Side-chain edits in a minibinder against a C40 family peptidase

The target was a C40 family peptidase from Actinomyces sp. HMSC065F11.

Target sequence: GLVVRVYADLGKPLNVRTAHQIITQAGTPIDQSALQPGDLIGFATPGSGHYHHIGIYAGKDPGGNRLMIHAPNVGGHVEQVPLDTAYWLGMQWQAVRI

Starting binder: MSRSELLRKLIKALKRYAKRRKSGKDGKPDKEPEKDFKALADEFDKAGINGKKPLKEALKAMDKDPEEFIIFFLKFQKLLRKAA

Backbone model:
Amino acid sequence: GLVVRVYADLGKPLNVRTAHQIITQAGTPIDQSALQPGDLIGFATPGSGHYHHIGIYAGKDPGGNRLMIHAPNVGGHVEQVPLDTAYWLGMQWQAVRI
Amino acid sequence: MSRSELLRKLIKALKRYAKRRKSGKDGKPDKEPEKDFKALADEFDKAGINGKKPLKEALKAMDKDPEEFIIFFLKFQKLLRKAA
Repeated sequence: GLVVRVYADLGKPLNVRTAHQIITQAGTPIDQSALQPGDLIGFATPGSGHYHHIGIYAGKDPGGNRLMIHAPNVGGHVEQVPLDTAYWLGMQWQAVRI
Repeated sequence: MSRSELLRKLIKALKRYAKRRKSGKDGKPDKEPEKDFKALADEFDKAGINGKKPLKEALKAMDKDPEEFIIFFLKFQKLLRKAA
């Protein structure tokens, strides 16, 4: 799972630890049709009510496809992937703007 | 430079970071992320924010644990809000 750490030299601590805490407690909910680059997107398995994954909306490619930056799993690396795929669209997701 | 433009530059730097890691080119650490983020720190300096030390710490954390990139992003968003 994602770990969010408090950095003292930022001036305000983040009291969130997980993707779920970030999506439910940090920032302002953003409608899925109103994404702007920099919005955070959390994903939950349908019906679970628990956001277990998070990425950053990175804008659109030249074809108009929405892009996301995320770290896919343990041992993975930071990557940019299409947001509009069967996998991501099959999840429940919520965006927030910090 | 505006908060929106600094945010765009931050996202551009993360996109390039993601691309570098994906390619795995030449077997040596690519210095492009350090260069990109140093340029961003210079833009923060122009806005009156010291971003140099937080940037260096964030890059080190991201290299150790890729999931730390969210912490890096949140840290710099907070720095951008202070510039406003």

All structures and binding effects here are a prediction model's presumably sensible guesses, and none was measured.

1. P66Y/K78V sent computed binding sharply down from the starting design, which remained the baseline, the best design so far. In binder helix 4, Pro66 had rested against target His77 and Lys78 against target Leu14. The variant could not be placed reliably on the target, so neither edit could be singled out.

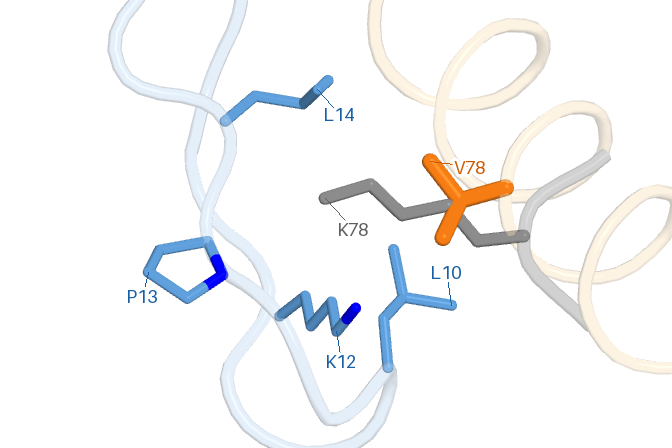
K78V near target Leu10, Lys12, Pro13 and Leu14, with the variant laid onto the earlier pose, the old side chain gray, the new one orange and target residues blue. These views use one predicted model apiece and draw its polar contacts as dashes; the text follows the consensus of the predictions, so the two can differ.

2. R21K/A61G/K82Q left computed binding about level and was not kept. Binder Lys21 grazed target Val78 as arginine had, Gly61 lost a faint contact with target Tyr7, and position 82 stayed off the interface. The pose shifted, apparently trading contacts of similar worth.

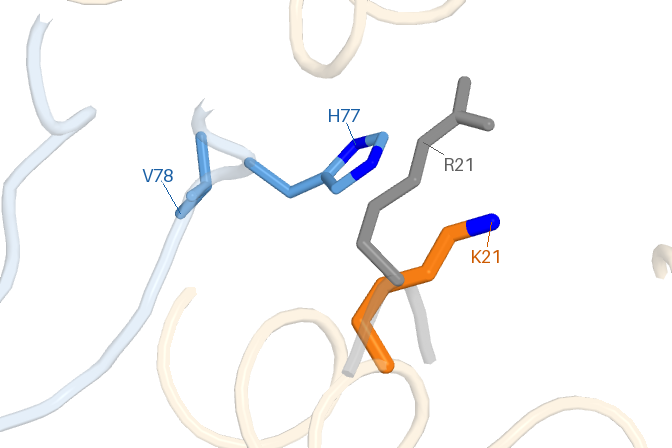
R21K beside target His77 and Val78.

3. D65S/I71N was favored by the calculation and became the baseline. Binder Ile71, in helix 4, had lain against target Val3 and Tyr7. In a shifted pose, Asn71 met target Val16 and hydrogen-bonded to the backbone of target Arg17, while the binder's loop residue Ser65 brushed target Ala71 and Pro72. Binder Pro66 moved from target His77 to His53, and binder Asp63 bonded to the backbone of target Val78. A polar side chain may suit the accessible backbone near position 71, though either edit could have driven the gain.

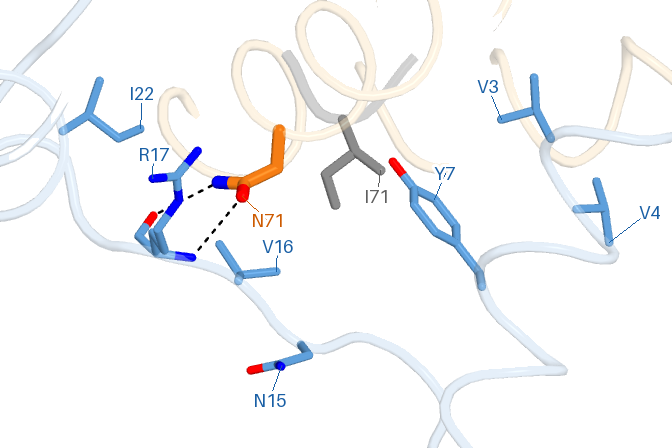
I71N with target Val3, Tyr7, Val16 and Arg17.

4. A18H/E67L/I70T was strongly disfavored by the calculation and yielded no dependable pose. Binder Ala18 had touched target Val78 and Glu79, and binder Glu67 target Thr18 and Ala19. Binder Ile70 had covered a nonpolar patch formed by target Ile22, Leu40, Ile54, Gly55 and Ile56. Threonine, smaller and polar, plausibly suited that patch poorly, but its effect was not isolated.

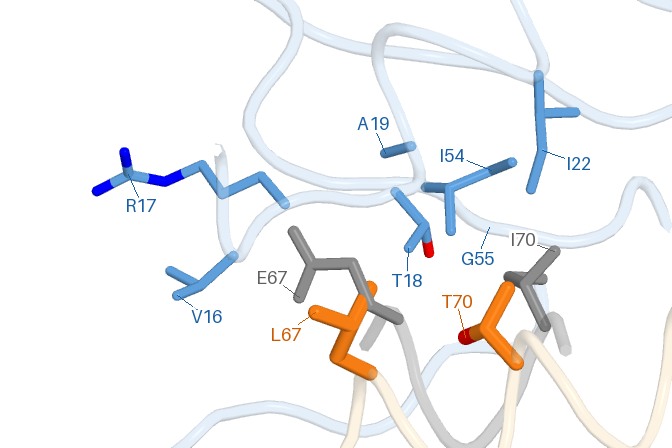
I70T and E67L near target Thr18, Ala19, Ile22 and Ile54.

5. With K52N/F69M, computed binding went down. Binder Phe69, in helix 4, had nestled among target Ile56, Ile69, His70, Ala71 and Val78, and methionine no longer reached Ile56 or Ala71. Since binder position 52 made no lasting contact in either form, the likelier cause was the exchange of a broad, rigid ring for a narrow, flexible chain.

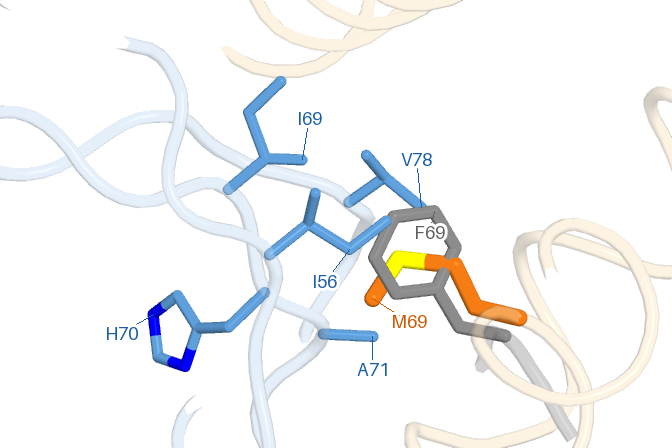
F69M among target Ile56, Ile69, His70, Ala71 and Val78.

6. F69L/F73L/L74A lowered computed binding steeply, leaving the binder's placement uncertain. Alongside Phe69, binder Phe73 had covered target Gly38, Leu40 and Ile56, and binder Leu74 had met target Ile22 and Ile98. All the replacements were nonpolar but smaller, suggesting that this face of helix 4 needed volume and shape as well as hydrophobicity.

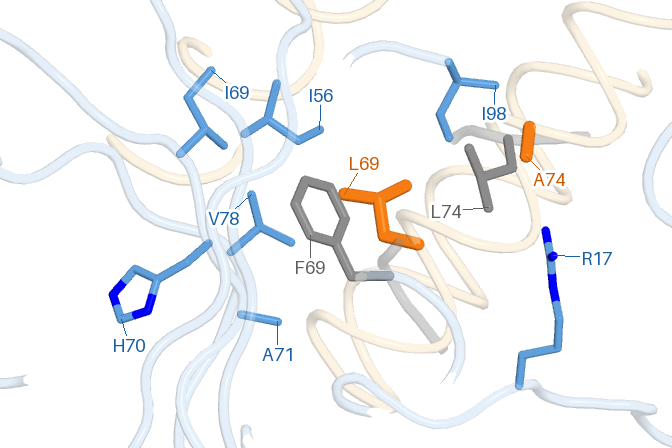
F69L and L74A, laid onto the earlier pose, near target Ile56, Ile69, Val78 and Ile98.

7. E57D/F69Y/L74N was heavily disfavored, and the calculation settled on no trustworthy pose. Binder Glu57 had made no stable target contact, whereas binder Phe69 and Leu74 had both faced largely nonpolar surfaces. Burying a new hydroxyl and an amide there may have cost them their hydrogen bonds to water without supplying replacements.

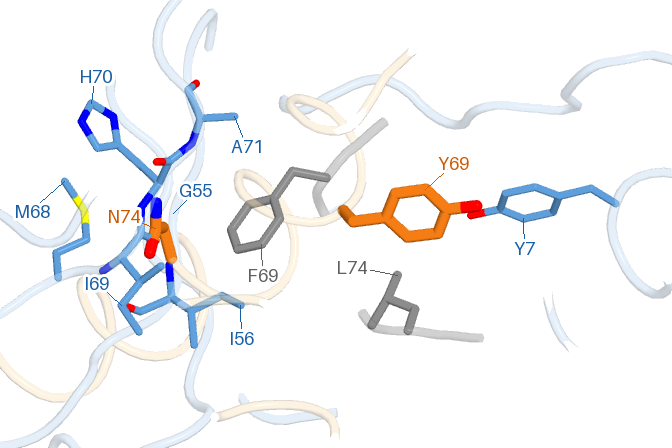
F69Y and L74N, laid onto the earlier pose, near target Tyr7, Ile56, Ile69 and His70.

8. Computed binding fell with P66N/I70L/R81T. Binder Asn66 added hydrogen bonds to target His53 and the backbone of target Ile54 and Ala71. However, binder Leu70 kept only Ile22 and Ile54 of the target's nonpolar patch, and binder Thr81 lost a light touch on target Ile98. The new bonds apparently did not make up for poorer packing or the loss of proline's rigidity.

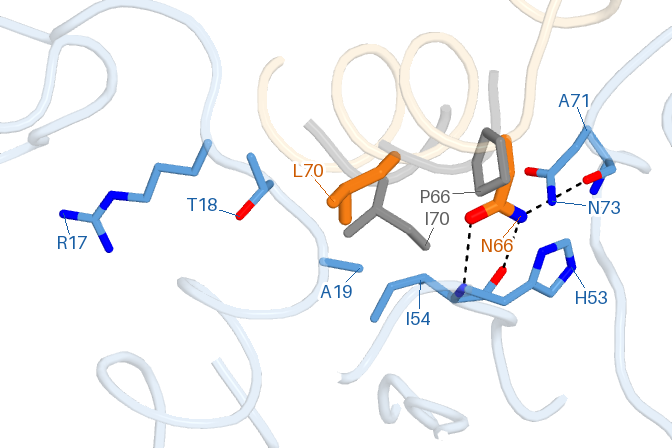
P66N and I70L with target His53, Ile54, Ala71 and Asn73.

9. L14V/I70V was disfavored by the calculation. In binder helix 1, Val14 sat more firmly against target Ile69 than leucine had, but binder Val70 lost target Ile22 and Ile56. Valine keeps isoleucine's branching with one carbon fewer, so reach may have mattered at position 70. A new salt bridge from binder Glu67 to target Lys12 did not rescue the variant.

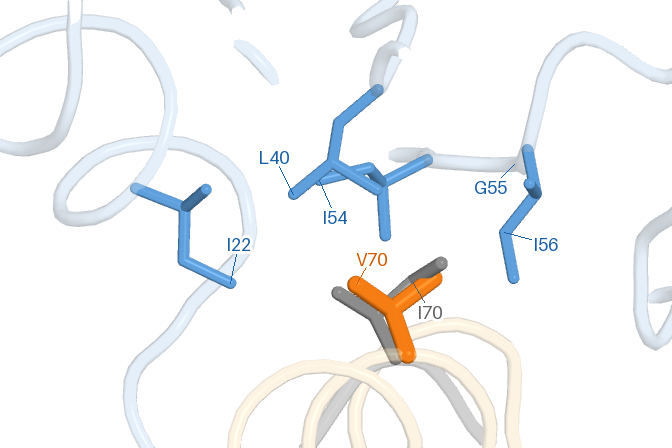
I70V against target Ile22, Leu40, Ile54, Gly55 and Ile56.

10. R21L/A58G/N71D made little difference to computed binding, and the baseline stood. Binder Leu21 retained arginine's contact with target His77, and binder position 58 remained unengaged. Binder Asp71 still met target Val16 but dropped the hydrogen bond to the target's Arg17 backbone, which suggested that this bond was dispensable.

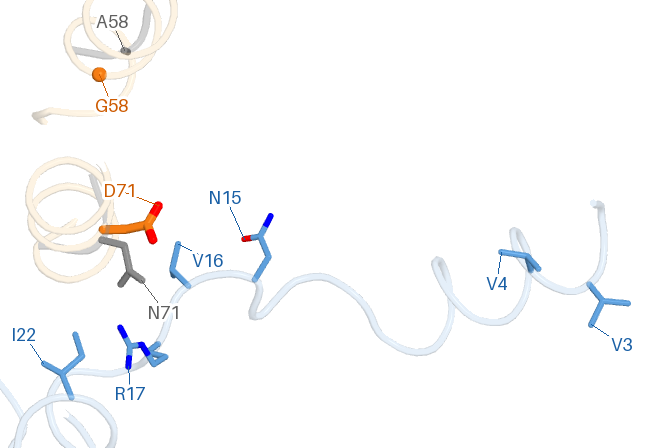
N71D and A58G with target Val3, Val16, Arg17 and Ile22.

11. K15A/P66G brought computed binding down. Binder Lys15, in helix 1, had bonded to the backbone of target Ala58 and lain against that residue and Gln80, whereas alanine only skimmed target Ile69 and Gln80. Binder Gly66 lost target His53, and as the pose shifted, binder Phe69 left target His70 and Ala71. Both the shortened side chain and glycine's flexibility could have contributed.

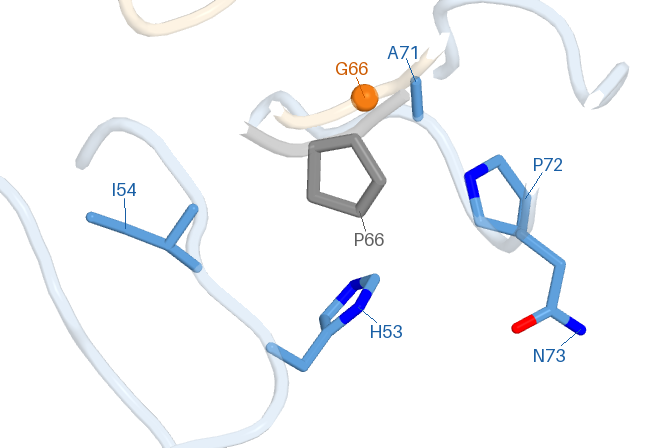
P66G near target His53, Ala71, Pro72 and Asn73.

12. A18F/P66F/I70L was disfavored by a wide margin. Binder Phe66 left target His53 for the site around target Ile56, Ile69 and Val78, which binder Phe69 occupied in the baseline. Binder Phe18 exchanged target Glu79 for Ile69, and binder Leu70 held only target Ile54 and Ile56. The added rings may have forced the accompanying shift in pose, which also parted binder Tyr17 from target Val78.

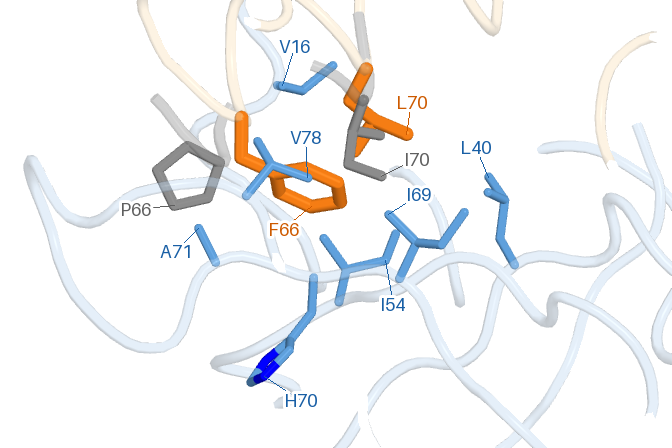
P66F and I70L near target Leu40, Ile54, Ile69 and Val78, with the old binder laid onto the new pose.

13. For K15R/P66K, computed binding declined. Binder Arg15 swapped the backbone bond at target Ala58 for a hydrogen bond to target Gln80. Binder Lys66 bonded to target His53, Asn73 and the His52 backbone, but binder Glu67, Glu68 and Ile70 lost target Thr18, Val16 and Ile22, respectively. Extra polar bonds again seemed a poor trade for packing along helix 4.

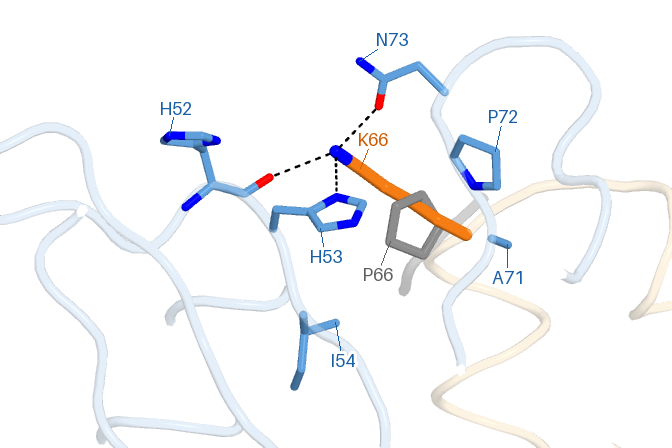
P66K beside target His52, His53, Ala71 and Asn73.

14. I11M/P66F/F76M was disfavored by the calculation. Binder Met11 extended its contact from target Ala58 to Gly38 and Ile56, while binder position 76 stayed clear of the target. Binder Phe66 again entered the site used by binder Phe69, which lost target Ile69 as the pose moved. The two rings may have competed for the same surface.

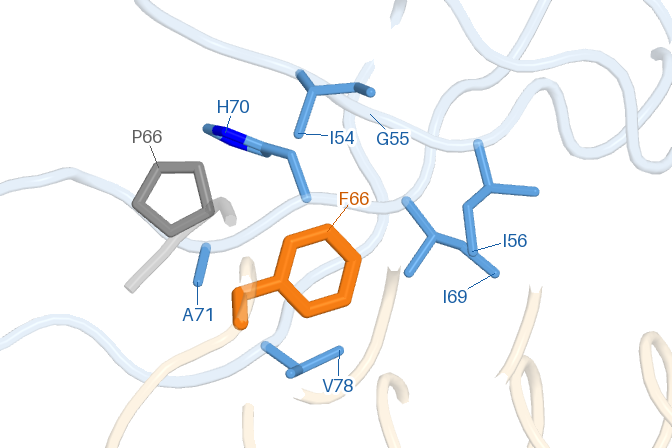
P66F among target Ile56, Ile69, His70, Ala71 and Val78.

15. A58S/P66V reduced computed binding. Binder Val66 touched target Ile54 and Ala71 as well as His53, yet binder Phe69 lost target His70 and Ala71, and binder Ile70 lost target Ile22. Binder position 58 had no steady partner, so the proline's removal was the more likely cause. Its ring restricts the backbone and may have set the start of helix 4 in place.

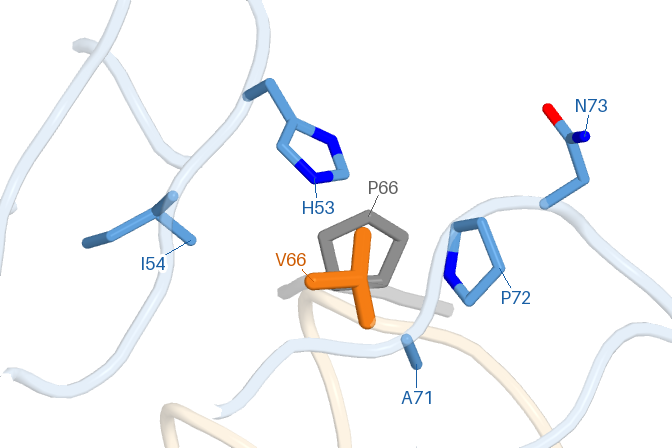
P66V near target His53, Ile54 and Ala71.

16. With R3Y/S4A/P54L, computed binding went up, and the variant became the baseline. None of the new side chains, in binder helices 1 and 3, held a target contact, and binder Arg3 had only grazed target Ile98. Elsewhere, binder Glu67 and Arg81 gained hydrogen bonds to the backbone of target Ala19 and Ile98, respectively, while binder Ile70 lost target Ile22. Contacts at the edited sites did not explain the gain. Alanine and leucine form helices readily, so an effect through the binder's own fold was possible.

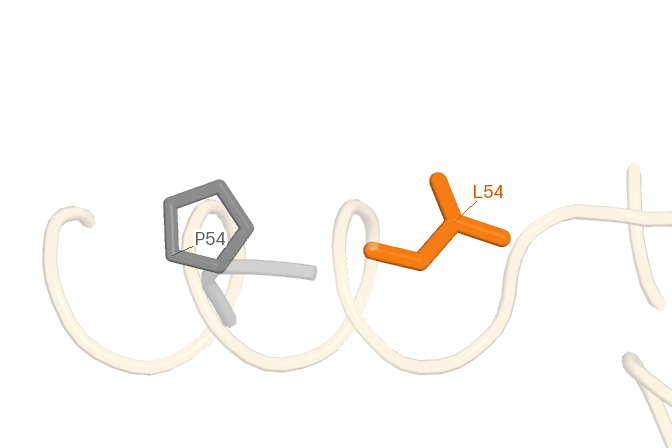
P54L, with the old binder laid onto the new pose and no target residue near enough to draw.

17. L7F/F69Y drove computed binding far down. Binder Phe7 settled on target Gly38, where leucine had only brushed the neighboring Pro37. Binder Tyr69 kept target Ile56 and Val78 but lost target Ile69, His70 and Ala71. Together with variant 7, this suggested that the site accommodated a hydroxyl poorly, although tyrosine was never tested alone.

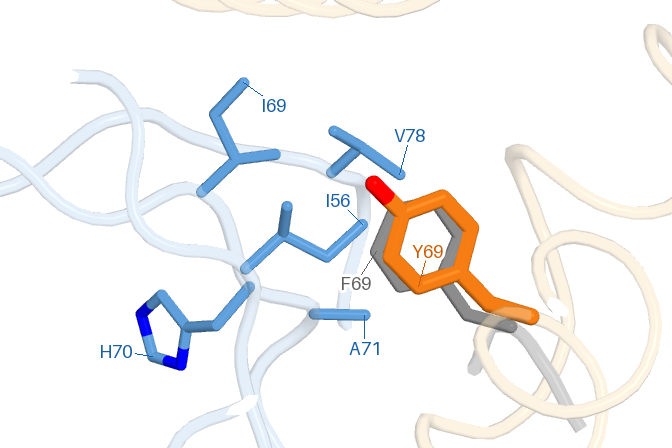
F69Y among target Ile56, Ile69, His70, Ala71 and Val78.

18. A18I/E67G/E68D was neither favored nor disfavored by the calculation and was not carried forward. Binder Ile18 added target Ile69 to its contacts with Val78 and Glu79. Binder Gly67 gave up target Thr18 and Ala19, and binder Asp68 gave up target Val16. Either the glutamates had contributed little, or the added packing in helix 1 offset their loss.

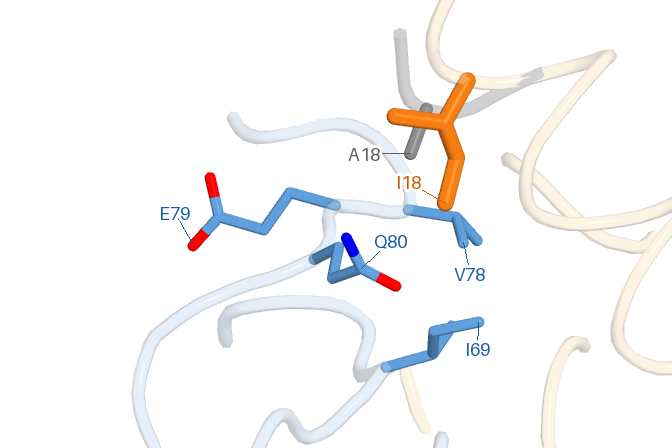
A18I beside target Ile69, Val78, Glu79 and Gln80.

The best design by calculation was variant 16, which carried R3Y/S4A/P54L/D65S/I71N relative to the start and had a confidently predicted interface.

Final binder: MSYAELLRKLIKALKRYAKRRKSGKDGKPDKEPEKDFKALADEFDKAGINGKKLLKEALKAMDKSPEEFINFFLKFQKLLRKAA

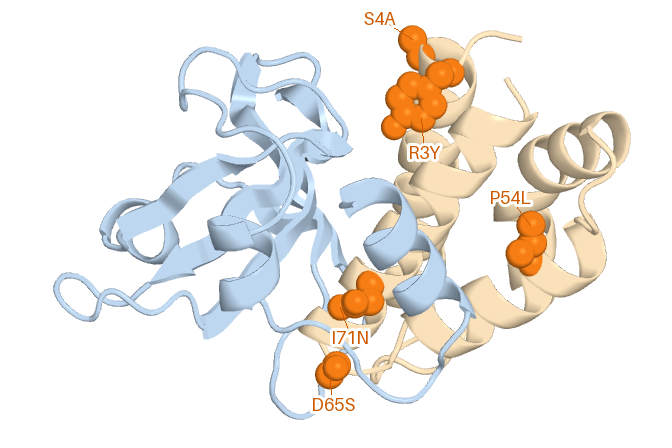
The final complex, with the target pale blue, the binder pale orange and side chains that differ from the start as orange spheres.

Against this target, the predictions favored a closely fitted nonpolar face on binder helix 4. That meant phenylalanine at 69 against target Ile56, Ile69, His70, Ala71 and Val78, and isoleucine at 70 against target Leu40 and Ile54 to Ile56. Binder Phe73 and Leu74 extended this face, and Pro66 began it beside target His53. Every variant that replaced one of these binder residues was disfavored, although each carried other edits too.

Around that core, the predictions accepted asparagine or aspartate at binder position 71, beside target Val16, and tolerated some changes at 18, 21, 67 and 68. In helix 1 they favored designs that kept Lys15 against target Ala58 and Gln80, though it was only ever changed together with Pro66. Edits away from the interface also proved worth trying. The predictions argued against shrinking the core side chains, adding polar groups to them, or replacing Pro66, even with residues that made more hydrogen bonds.